Tuning a minibinder against a plant glutathione transferase

The target is a glutathione transferase from Magnoliopsida: MTESRAITAYIAQEYADKGAQLVYTTGKHLPTYLIWLEVEAHHFNPASSPLVWEQYYKPIMGIPQDTAAIEEHETKLAKVLDVYEKRLAESKYLAGDNFTLADLHHLPNISALMGTPSKKLVAARPHVSKWVADITSRPAWAKVLALQNQK

The starting minibinder: SEEKLKKIVSPLRRFFIKLIKRLLDDDPDRLEYYIARYDNFENILYMLFANGADDDDINAVLRKQVRILKELTDDDDDDDEDIEELERIIRS

In silico complex, binder last:
């Protein structure tokens, strides 16, 4: 997971002058951008990934869900999203006014969770809800989902 | 099982990165899309490895990911060493 984050950052930085700017490399937003990259990798991902495994992947694979694992990780994710709720009350995106990799890296898990009962954790938090609606509605992500939904 | 997965994952990851950079050289305006696509692919790999899915389920998911990736390829990519290895693995 950490290695893949380095690859996305490298490619996004390599093409930043030519395409959409998904990174901060200098300026006042750089420290916050770096912090939220770490928050996603070390707090959001570990809390959300077991929920996606149990509620999105296991049903597809025909594996029975582990309700204790779901309850544990809903409790953990709720605490993580409380931190997000406070941040997103003050900022449109996690790193500031612009969508960056700090937001983008949430898309696989948060998009999957919105198709599960754990979407209630997002719905309970209005600033998180607005942010999730914003990032999941992006045309680039819609194209990724269309591919995932092919047979 | 872990050894089998490394045999599939390494060429798939290498080819995915090479393909994205080629496509971005031609059309850098699609940066967000290709980054989101790569990130989603890596998340799928993480889920398979972190949770010890059985080989049949892993192979089915990886076959779909290879098929989806090949939709971006052209005739020059058909000669790619990594894509040829992937095709052998999928056929087996």
């Amino acid at each position: 997971m950490t290695e893949s984050r380095a690859i996305t950052a490298y490619i996004a930085q390599e093409y930043a002058d030519k395409g959409a700017q998904l990174v901060y490399t200098t300026g006042k937003h750089l420290p916050t951008y770096l912090i939220w990259l770490e928050v996603e990798a070390h707090h959001f991902n570990p809390a959300s990934s077991p929920l996606v495994w149990e509620q999105y992947y296991k049903p597809i694979m025909g594996i029975p869900q582990d309700t204790a694992a779901i309850e544990e990780h809903e409790t953990k994710l709720a605490k993580v999203l409380d931190v997000y709720e406070k941040r997103l009350a003050e900022s449109k995106y996690l790193a500031g006014d612009n969508f960056t990799l700090a937001d983008l890296h949430h898309l696989p898990n948060i998009s999957a969770l919105m198709g599960t009962p754990s979407k209630k954790l997002v719905a309970a938090r209005p600033h998180v809800s607005k942010w999730v609606a914003d990032i999941t509605s992006r045309p680039a992500w819609a194209k990724v989902l269309a591919l995932q939904n092919q047979k | 099982s872990e050894e089998k997965l490394k045999k599939i994952v390494s060429p798939l990851r290498r080819f995915f990165i090479k393909l994205i950079k080629r496509l971005l050289d031609d059309d850098p305006d699609r940066l967000e899309y290709y980054i989101a696509r790569y990130d989603n692919f890596e998340n799928i790999l993480y889920m398979l490895f972190a949770n010890g899915a059985d080989d049949d389920d892993i192979n089915a998911v990886l076959r779909k990911q290879v098929r989806i990736l090949k939709e971006l390829t052209d005739d020059d990519d058909d000669d790619d060493e990594d894509i040829e290895e992937l095709e052998r693995i999928i056929r087996s």

All structures and binding effects here are computed predictions, and however plausible, none was measured.

1. The first step changed the binder's Ile17 to Arg and Asp25 to Glu, and predicted affinity stayed about the same. Ile17 in helix 1 had rested against the target's Ile7, and Asp25 in the following loop had hydrogen-bonded to the target's Tyr15. Neither replacement found a steady partner, so these contacts seemed dispensable, or were offset by gains along helix 2. The starting design remained the current lead.

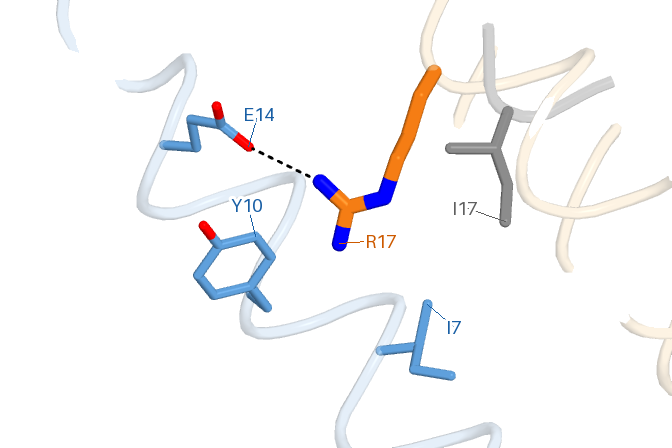
Ile17 to Arg near Ile7, Tyr10 and Glu14, with the old side chain gray, the new one orange and target residues blue. Here and below, any dashes link polar atoms that lie close in one sampled model; the text goes by what most predictions agree on, which may be fewer bonds.

2. Tyr38 to Arg, with Ile68 to Thr, was predicted to weaken binding sharply. Tyr38 in helix 2 had covered the target's Ile7 and Thr8, while Ile68 in helix 3 lay against its Leu147. The variant could not be placed reliably on the target. Both substitutions made greasy contacts more polar, a plausible cause, though the blame could not be divided.

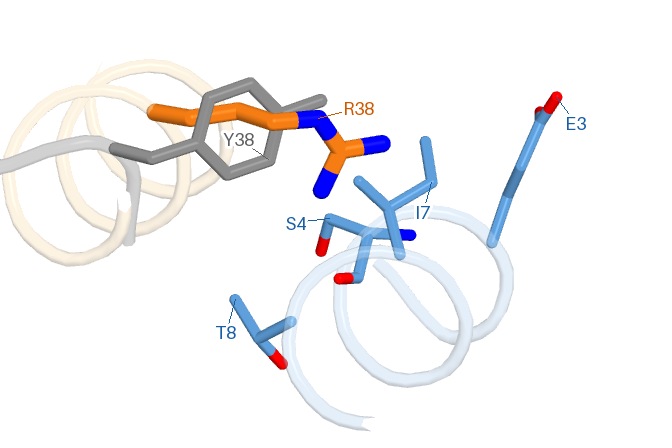
Tyr38 to Arg, overlaid on the earlier pose, beside target Glu3, Ser4, Ile7 and Thr8.

3. With Leu24 to Pro and Asn40 to His, the binder was predicted to bind better. In helix 2, His40 kept the asparagine's contacts with target Pro108, Trp141 and Val144, and leaned on Gln148 in place of hydrogen-bonding to it. A flat ring may suit this largely nonpolar patch. In the loop, position 24 left the target's Tyr15 and only grazed its Lys18, but the binder's Ile20 and Lys21 settled against Tyr15, and the backbone of Leu23 bonded to Lys18. Either substitution could have been responsible, and both entered the current lead.

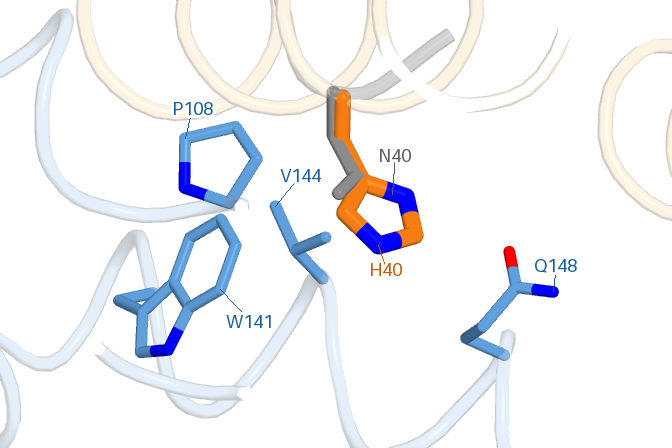
Asn40 to His among target Pro108, Trp141, Val144 and Gln148.

4. Pro28 to Gly and Asp39 to Phe together were expected to enhance affinity. Asp39 had formed a salt bridge with target Arg5 and touched Leu104. Phe39 instead spread across target Ser4, Arg5, Thr8, His105 and Pro108, suggesting that covering this surface was worth more than pairing charges. At the start of helix 2, Pro28 had sat against target Gly19 and Ala20, whereas Gly28 made a backbone hydrogen bond to the Lys18 backbone. Their separate effects were unknown, and the pair was carried into the current lead.

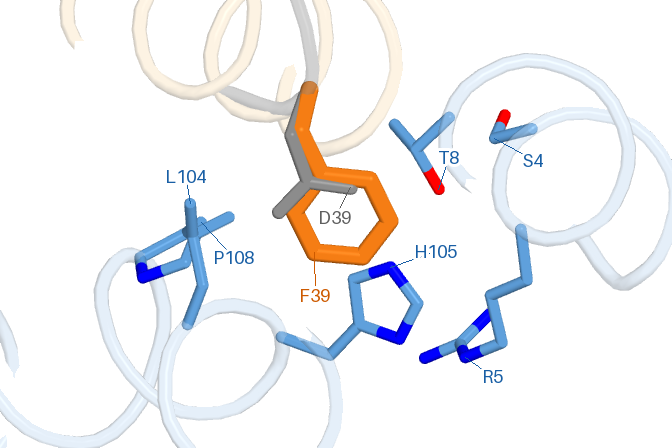
Asp39 to Phe with target Ser4, Arg5, Thr8, Leu104, His105 and Pro108.

5. Next came Tyr33 to His and Ile35 to Asp, for which predicted affinity was far lower. Tyr33 had lain along target Ala140, Lys143 and Val144, and Ile35 had nestled among Thr8, Ile11, Ala12 and Leu104. No trustworthy arrangement of the complex emerged. Burying a carboxylate among such nonpolar neighbors is costly, making Asp35 the likelier, though unproven, cause.

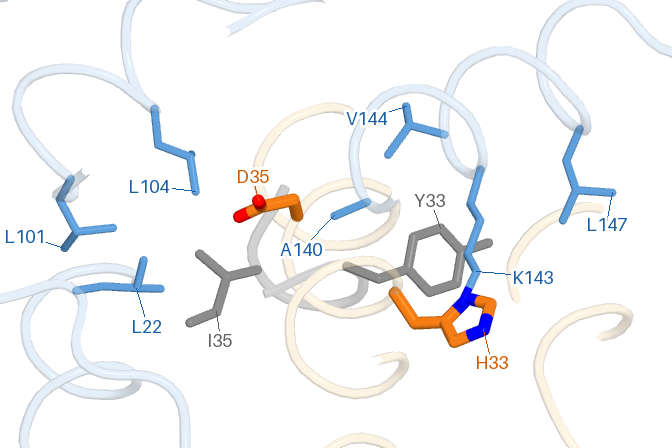
Ile35 to Asp and Tyr33 to His, overlaid on the earlier pose, near target Leu22, Leu104, Ala140, Lys143 and Val144.

6. Asp29 to Glu plus Leu48 to Phe left predicted binding essentially unchanged. Asp29 had only brushed target Ala140, and the longer glutamate reached Lys143 to form a salt bridge. Phe48 kept the leucine's contact with target Met61 and added Trp53 and Tyr57. The new contacts did not explain the flat outcome, and neither substitution was kept.

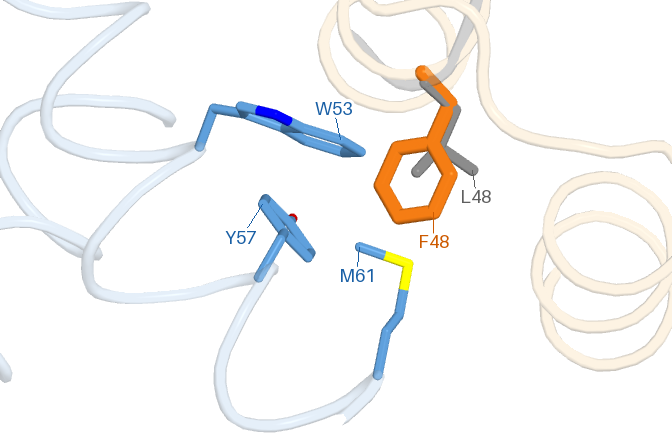
Leu48 to Phe beside target Trp53, Tyr57 and Met61.

7. Changing Tyr38 to Phe and Glu71 to Ser was expected to have little effect on affinity. Phe38 covered target Ile7 and Thr8 just as tyrosine had, so the hydroxyl appeared unnecessary. Position 71 in helix 3 merely skimmed the target's Leu147 before and after. The current lead stood.

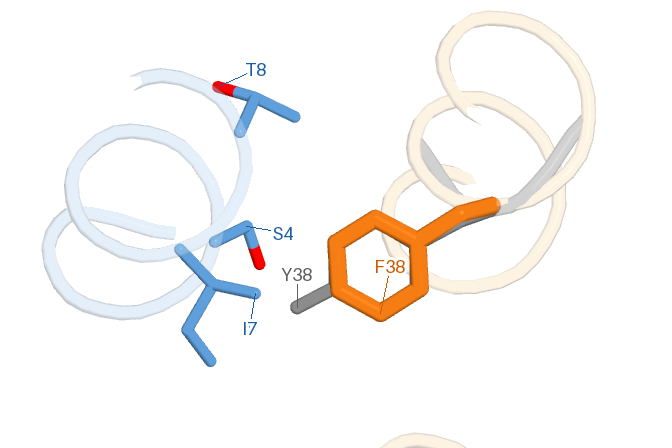
Tyr38 to Phe next to target Ser4, Ile7 and Thr8.

8. The variant with Pro24 to Ser and Phe39 to Pro was predicted to bind much worse. Pro39 gave up the ring's broad footprint and only grazed target Pro108 and Asn109. The binder shifted, carrying position 24 from the target's Lys18 to its Trp53 and breaking helix 1's contacts with Ile7 and Ile11. Proline lacks the backbone hydrogen a helix needs, so it may have distorted helix 2, although Ser24 could also have contributed.

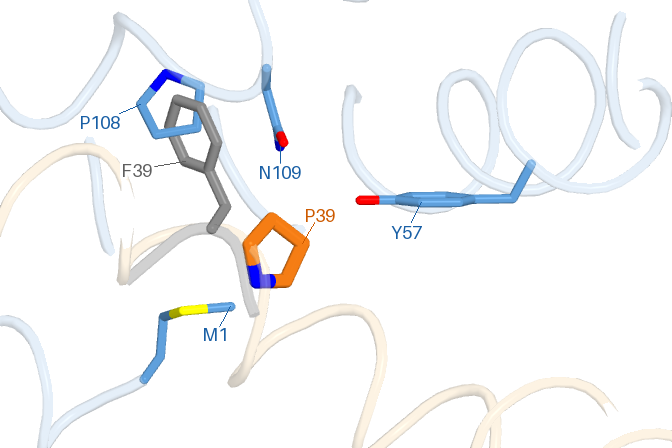
Phe39 to Pro, with the old binder overlaid on the new pose, near target Met1, Tyr57, Pro108 and Asn109.

9. Tyr38 to Phe returned alongside Tyr46 to Lys, with no real change in predicted affinity. Phe38 again held its place. Tyr46 had touched target Met1 and hydrogen-bonded to Glu3, while Lys46 lost both and sat near the like-charged Arg5. This edge of the interface seemed forgiving, but nothing was carried forward.

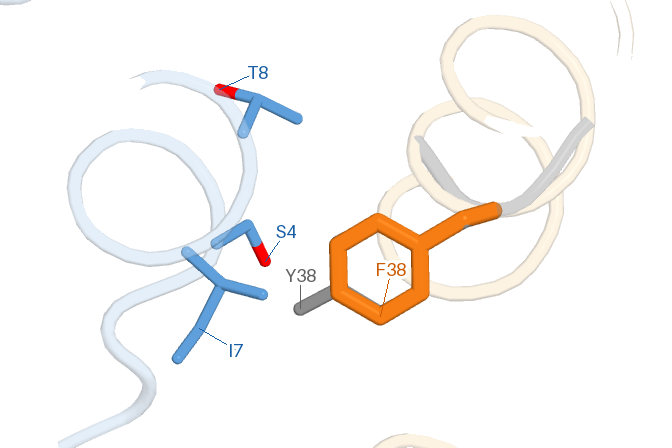
Tyr38 to Phe against target Ser4, Ile7 and Thr8.

10. Asp26 to Gly, paired with Leu48 to Phe, was predicted to bind about as well as the current lead. Loop position 26 bonded to the target's Lys18 backbone to backbone, which glycine could do equally well. Phe48 again extended from target Met61 to Trp53 and Tyr57 without evident benefit, and both were set aside.

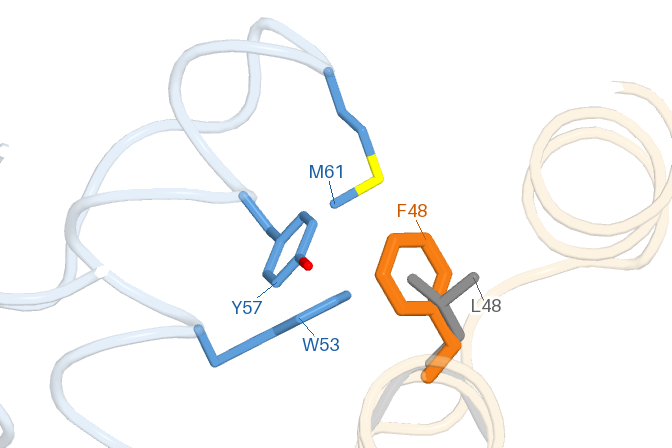
Leu48 to Phe with target Trp53, Tyr57 and Met61.

11. Glu32 to Arg and Glu71 to Ser were expected to reduce affinity. Glu32 in helix 2 had formed a salt bridge with target Arg138 and touched Ala140. Arg32 lay against Ala20, Leu22 and Phe99, but brought a positive charge close to Arg138. Ser71 had no steady contact. Since that serine had been tolerated in step 7, the charge reversal was the more probable cause.

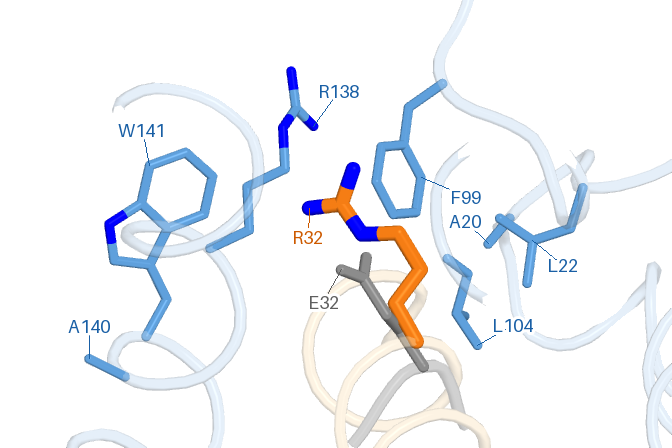
Glu32 to Arg near target Ala20, Leu22, Phe99, Arg138 and Ala140.

12. Predicted affinity held roughly level with Ile20 to Ser and Glu71 to Ser. The smaller Ser20 stayed against target Tyr15 but no longer reached Ile11, while the binder's Ile17 picked up target Tyr10. Ser71 again just brushed the target's Leu147. Helix 1 apparently had room to adjust, and the current lead was retained.

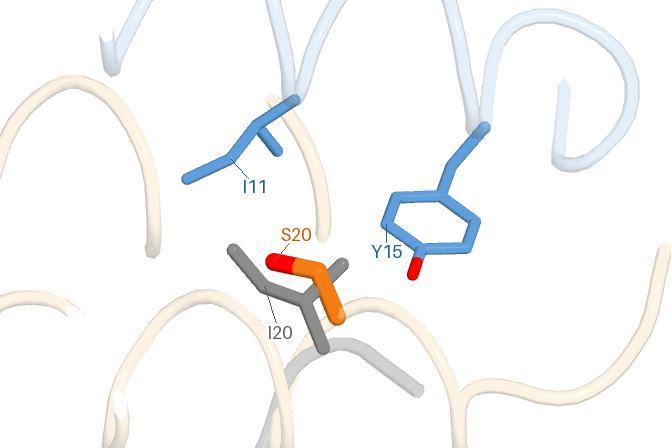
Ile20 to Ser beside target Ile11 and Tyr15.

13. Leu23 to Met with Ile44 to Val was predicted neither to strengthen nor to weaken binding. Met23 preserved both the backbone hydrogen bond and the side-chain contact with target Lys18. Val44, shorter by one carbon, loosened its contact with the target's Tyr57 at no apparent cost. Neither was adopted.

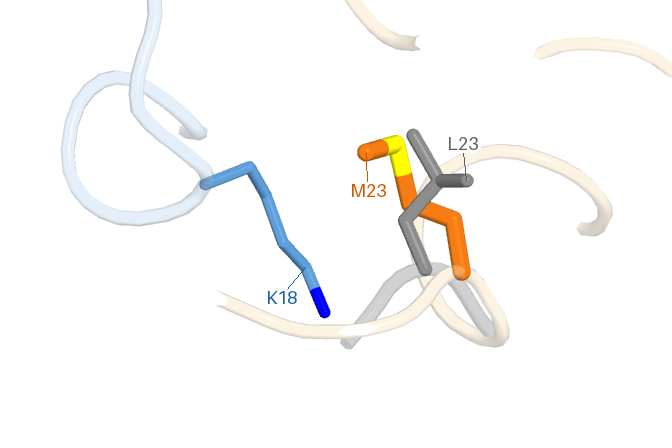
Leu23 to Met alongside target Lys18.

14. After Ile44 to Gln and Asn51 to Ser, expected affinity was much as before. Gln44 swapped nonpolar contact with target Tyr57 for a hydrogen bond, a plausible even trade beside a residue offering both a ring and a hydroxyl. Ser51 stayed against target Trp53, now joined by the binder's Leu48 and Ala53. The current lead did not change.

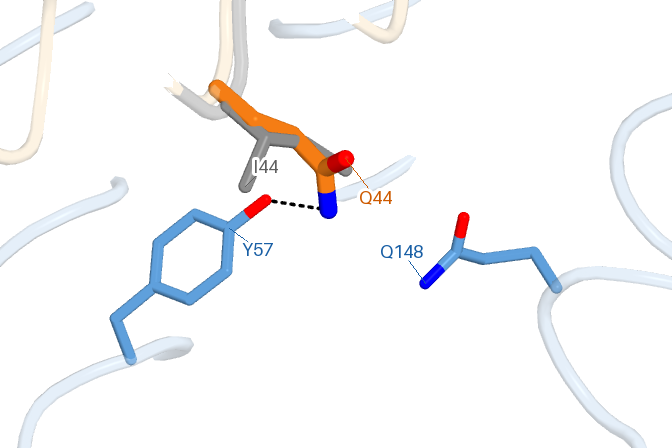
Ile44 to Gln near target Tyr57 and Gln148.

15. Lys21 to Leu, combined with Tyr38 to Phe, made little difference to predicted binding. Leu21 rested on target Tyr15 as lysine had, suggesting that the contact depended on hydrocarbon more than charge. Phe38 once more covered target Ile7 and Thr8. The pair was not kept.

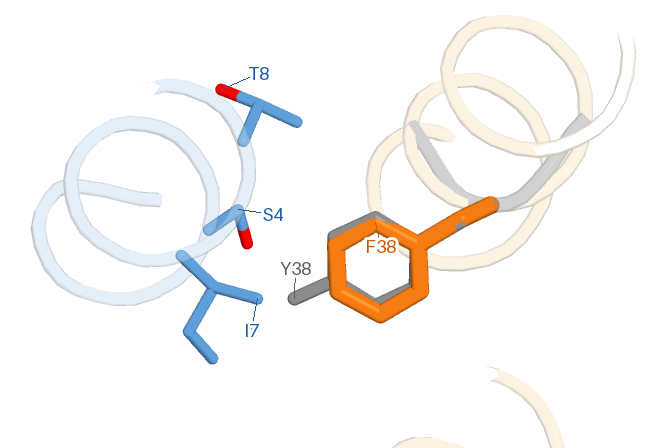
Tyr38 to Phe by target Ser4, Ile7 and Thr8.

16. A binder carrying Tyr33 to Arg and Asn43 to Lys was predicted to bind comparably to the current lead, which stayed in place. Arg33 kept target Ala140 and Lys143, despite the latter's matching charge, and lost Val144. Lys43 remained against target Pro108, added Met1 and moved its hydrogen bond from Asn109 to Asn45, close to the positive Arg5. Long, flexible side chains may have eased the repulsion. The tolerance at position 33 also pointed toward Asp35 as the problem in step 5.

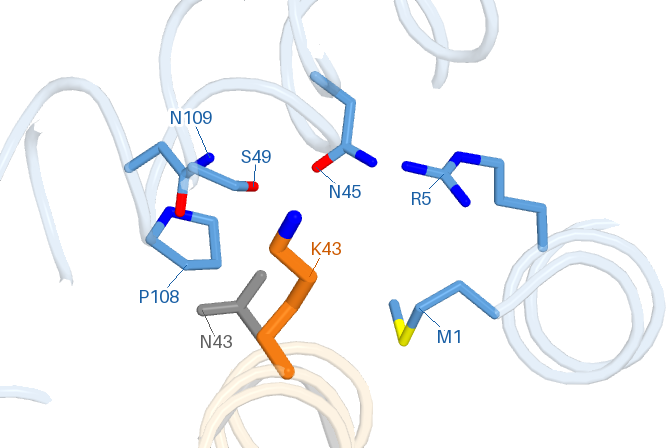
Asn43 to Lys among target Met1, Arg5, Asn45, Pro108 and Asn109.

17. Glu32 to Val and Phe41 to Tyr were expected to reduce affinity greatly. Val32 touched target Leu22 and Ala140 but could not form the salt bridge with Arg138. Tyr41, like the phenylalanine, only skimmed target Gln148, now brushing Leu147 too. The binder's Ala36 also lost target Trp141, and its Arg37 lost a bond to the Lys143 backbone. The missing acid echoed step 11, and valine is a poor helix former, but Tyr41 was never tested separately.

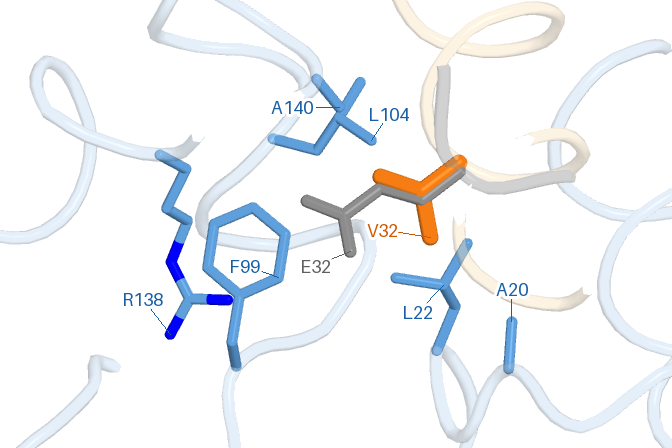
Glu32 to Val near target Leu22, Phe99, Arg138 and Ala140.

The best design was the one from step 4, carrying Leu24 to Pro, Pro28 to Gly, Asp39 to Phe and Asn40 to His. It was predicted to bind far better than the start, with a confidently modelled interface: SEEKLKKIVSPLRRFFIKLIKRLPDDDGDRLEYYIARYFHFENILYMLFANGADDDDINAVLRKQVRILKELTDDDDDDDEDIEELERIIRS

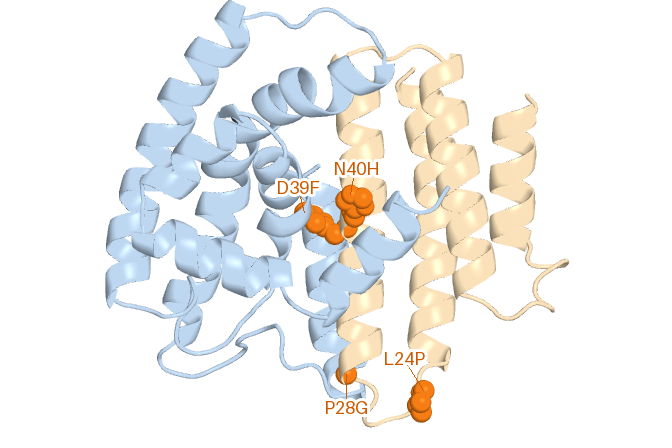
The final complex, with the target pale blue, the binder pale orange and the substituted side chains as orange spheres.

The predictions favored an interface built around the binder's helix 2. They favored a nonpolar residue at 35 against target Ile11, Ala12 and Leu104, either Tyr or Phe at 38 over Ile7 and Thr8, and an acid at 32 facing Arg138. The best design also placed Phe39 between target Arg5, His105 and Pro108, and His40 against Trp141 and Val144. Its loop, with Pro24 and Gly28, made backbone hydrogen bonds to the target's Lys18, and its Ile68 rested on the target's Leu147. Because substitutions came in pairs, these individual preferences remained inferences.

Binder positions 20, 21, 23, 26, 29, 33, 43, 44, 46, 48, 51 and 71 accepted other side chains with little predicted effect, and extra contacts there brought no clear gain. The predictions argued for avoiding charge at 35 or 38, proline in the middle of helix 2, and loss of the acid at 32.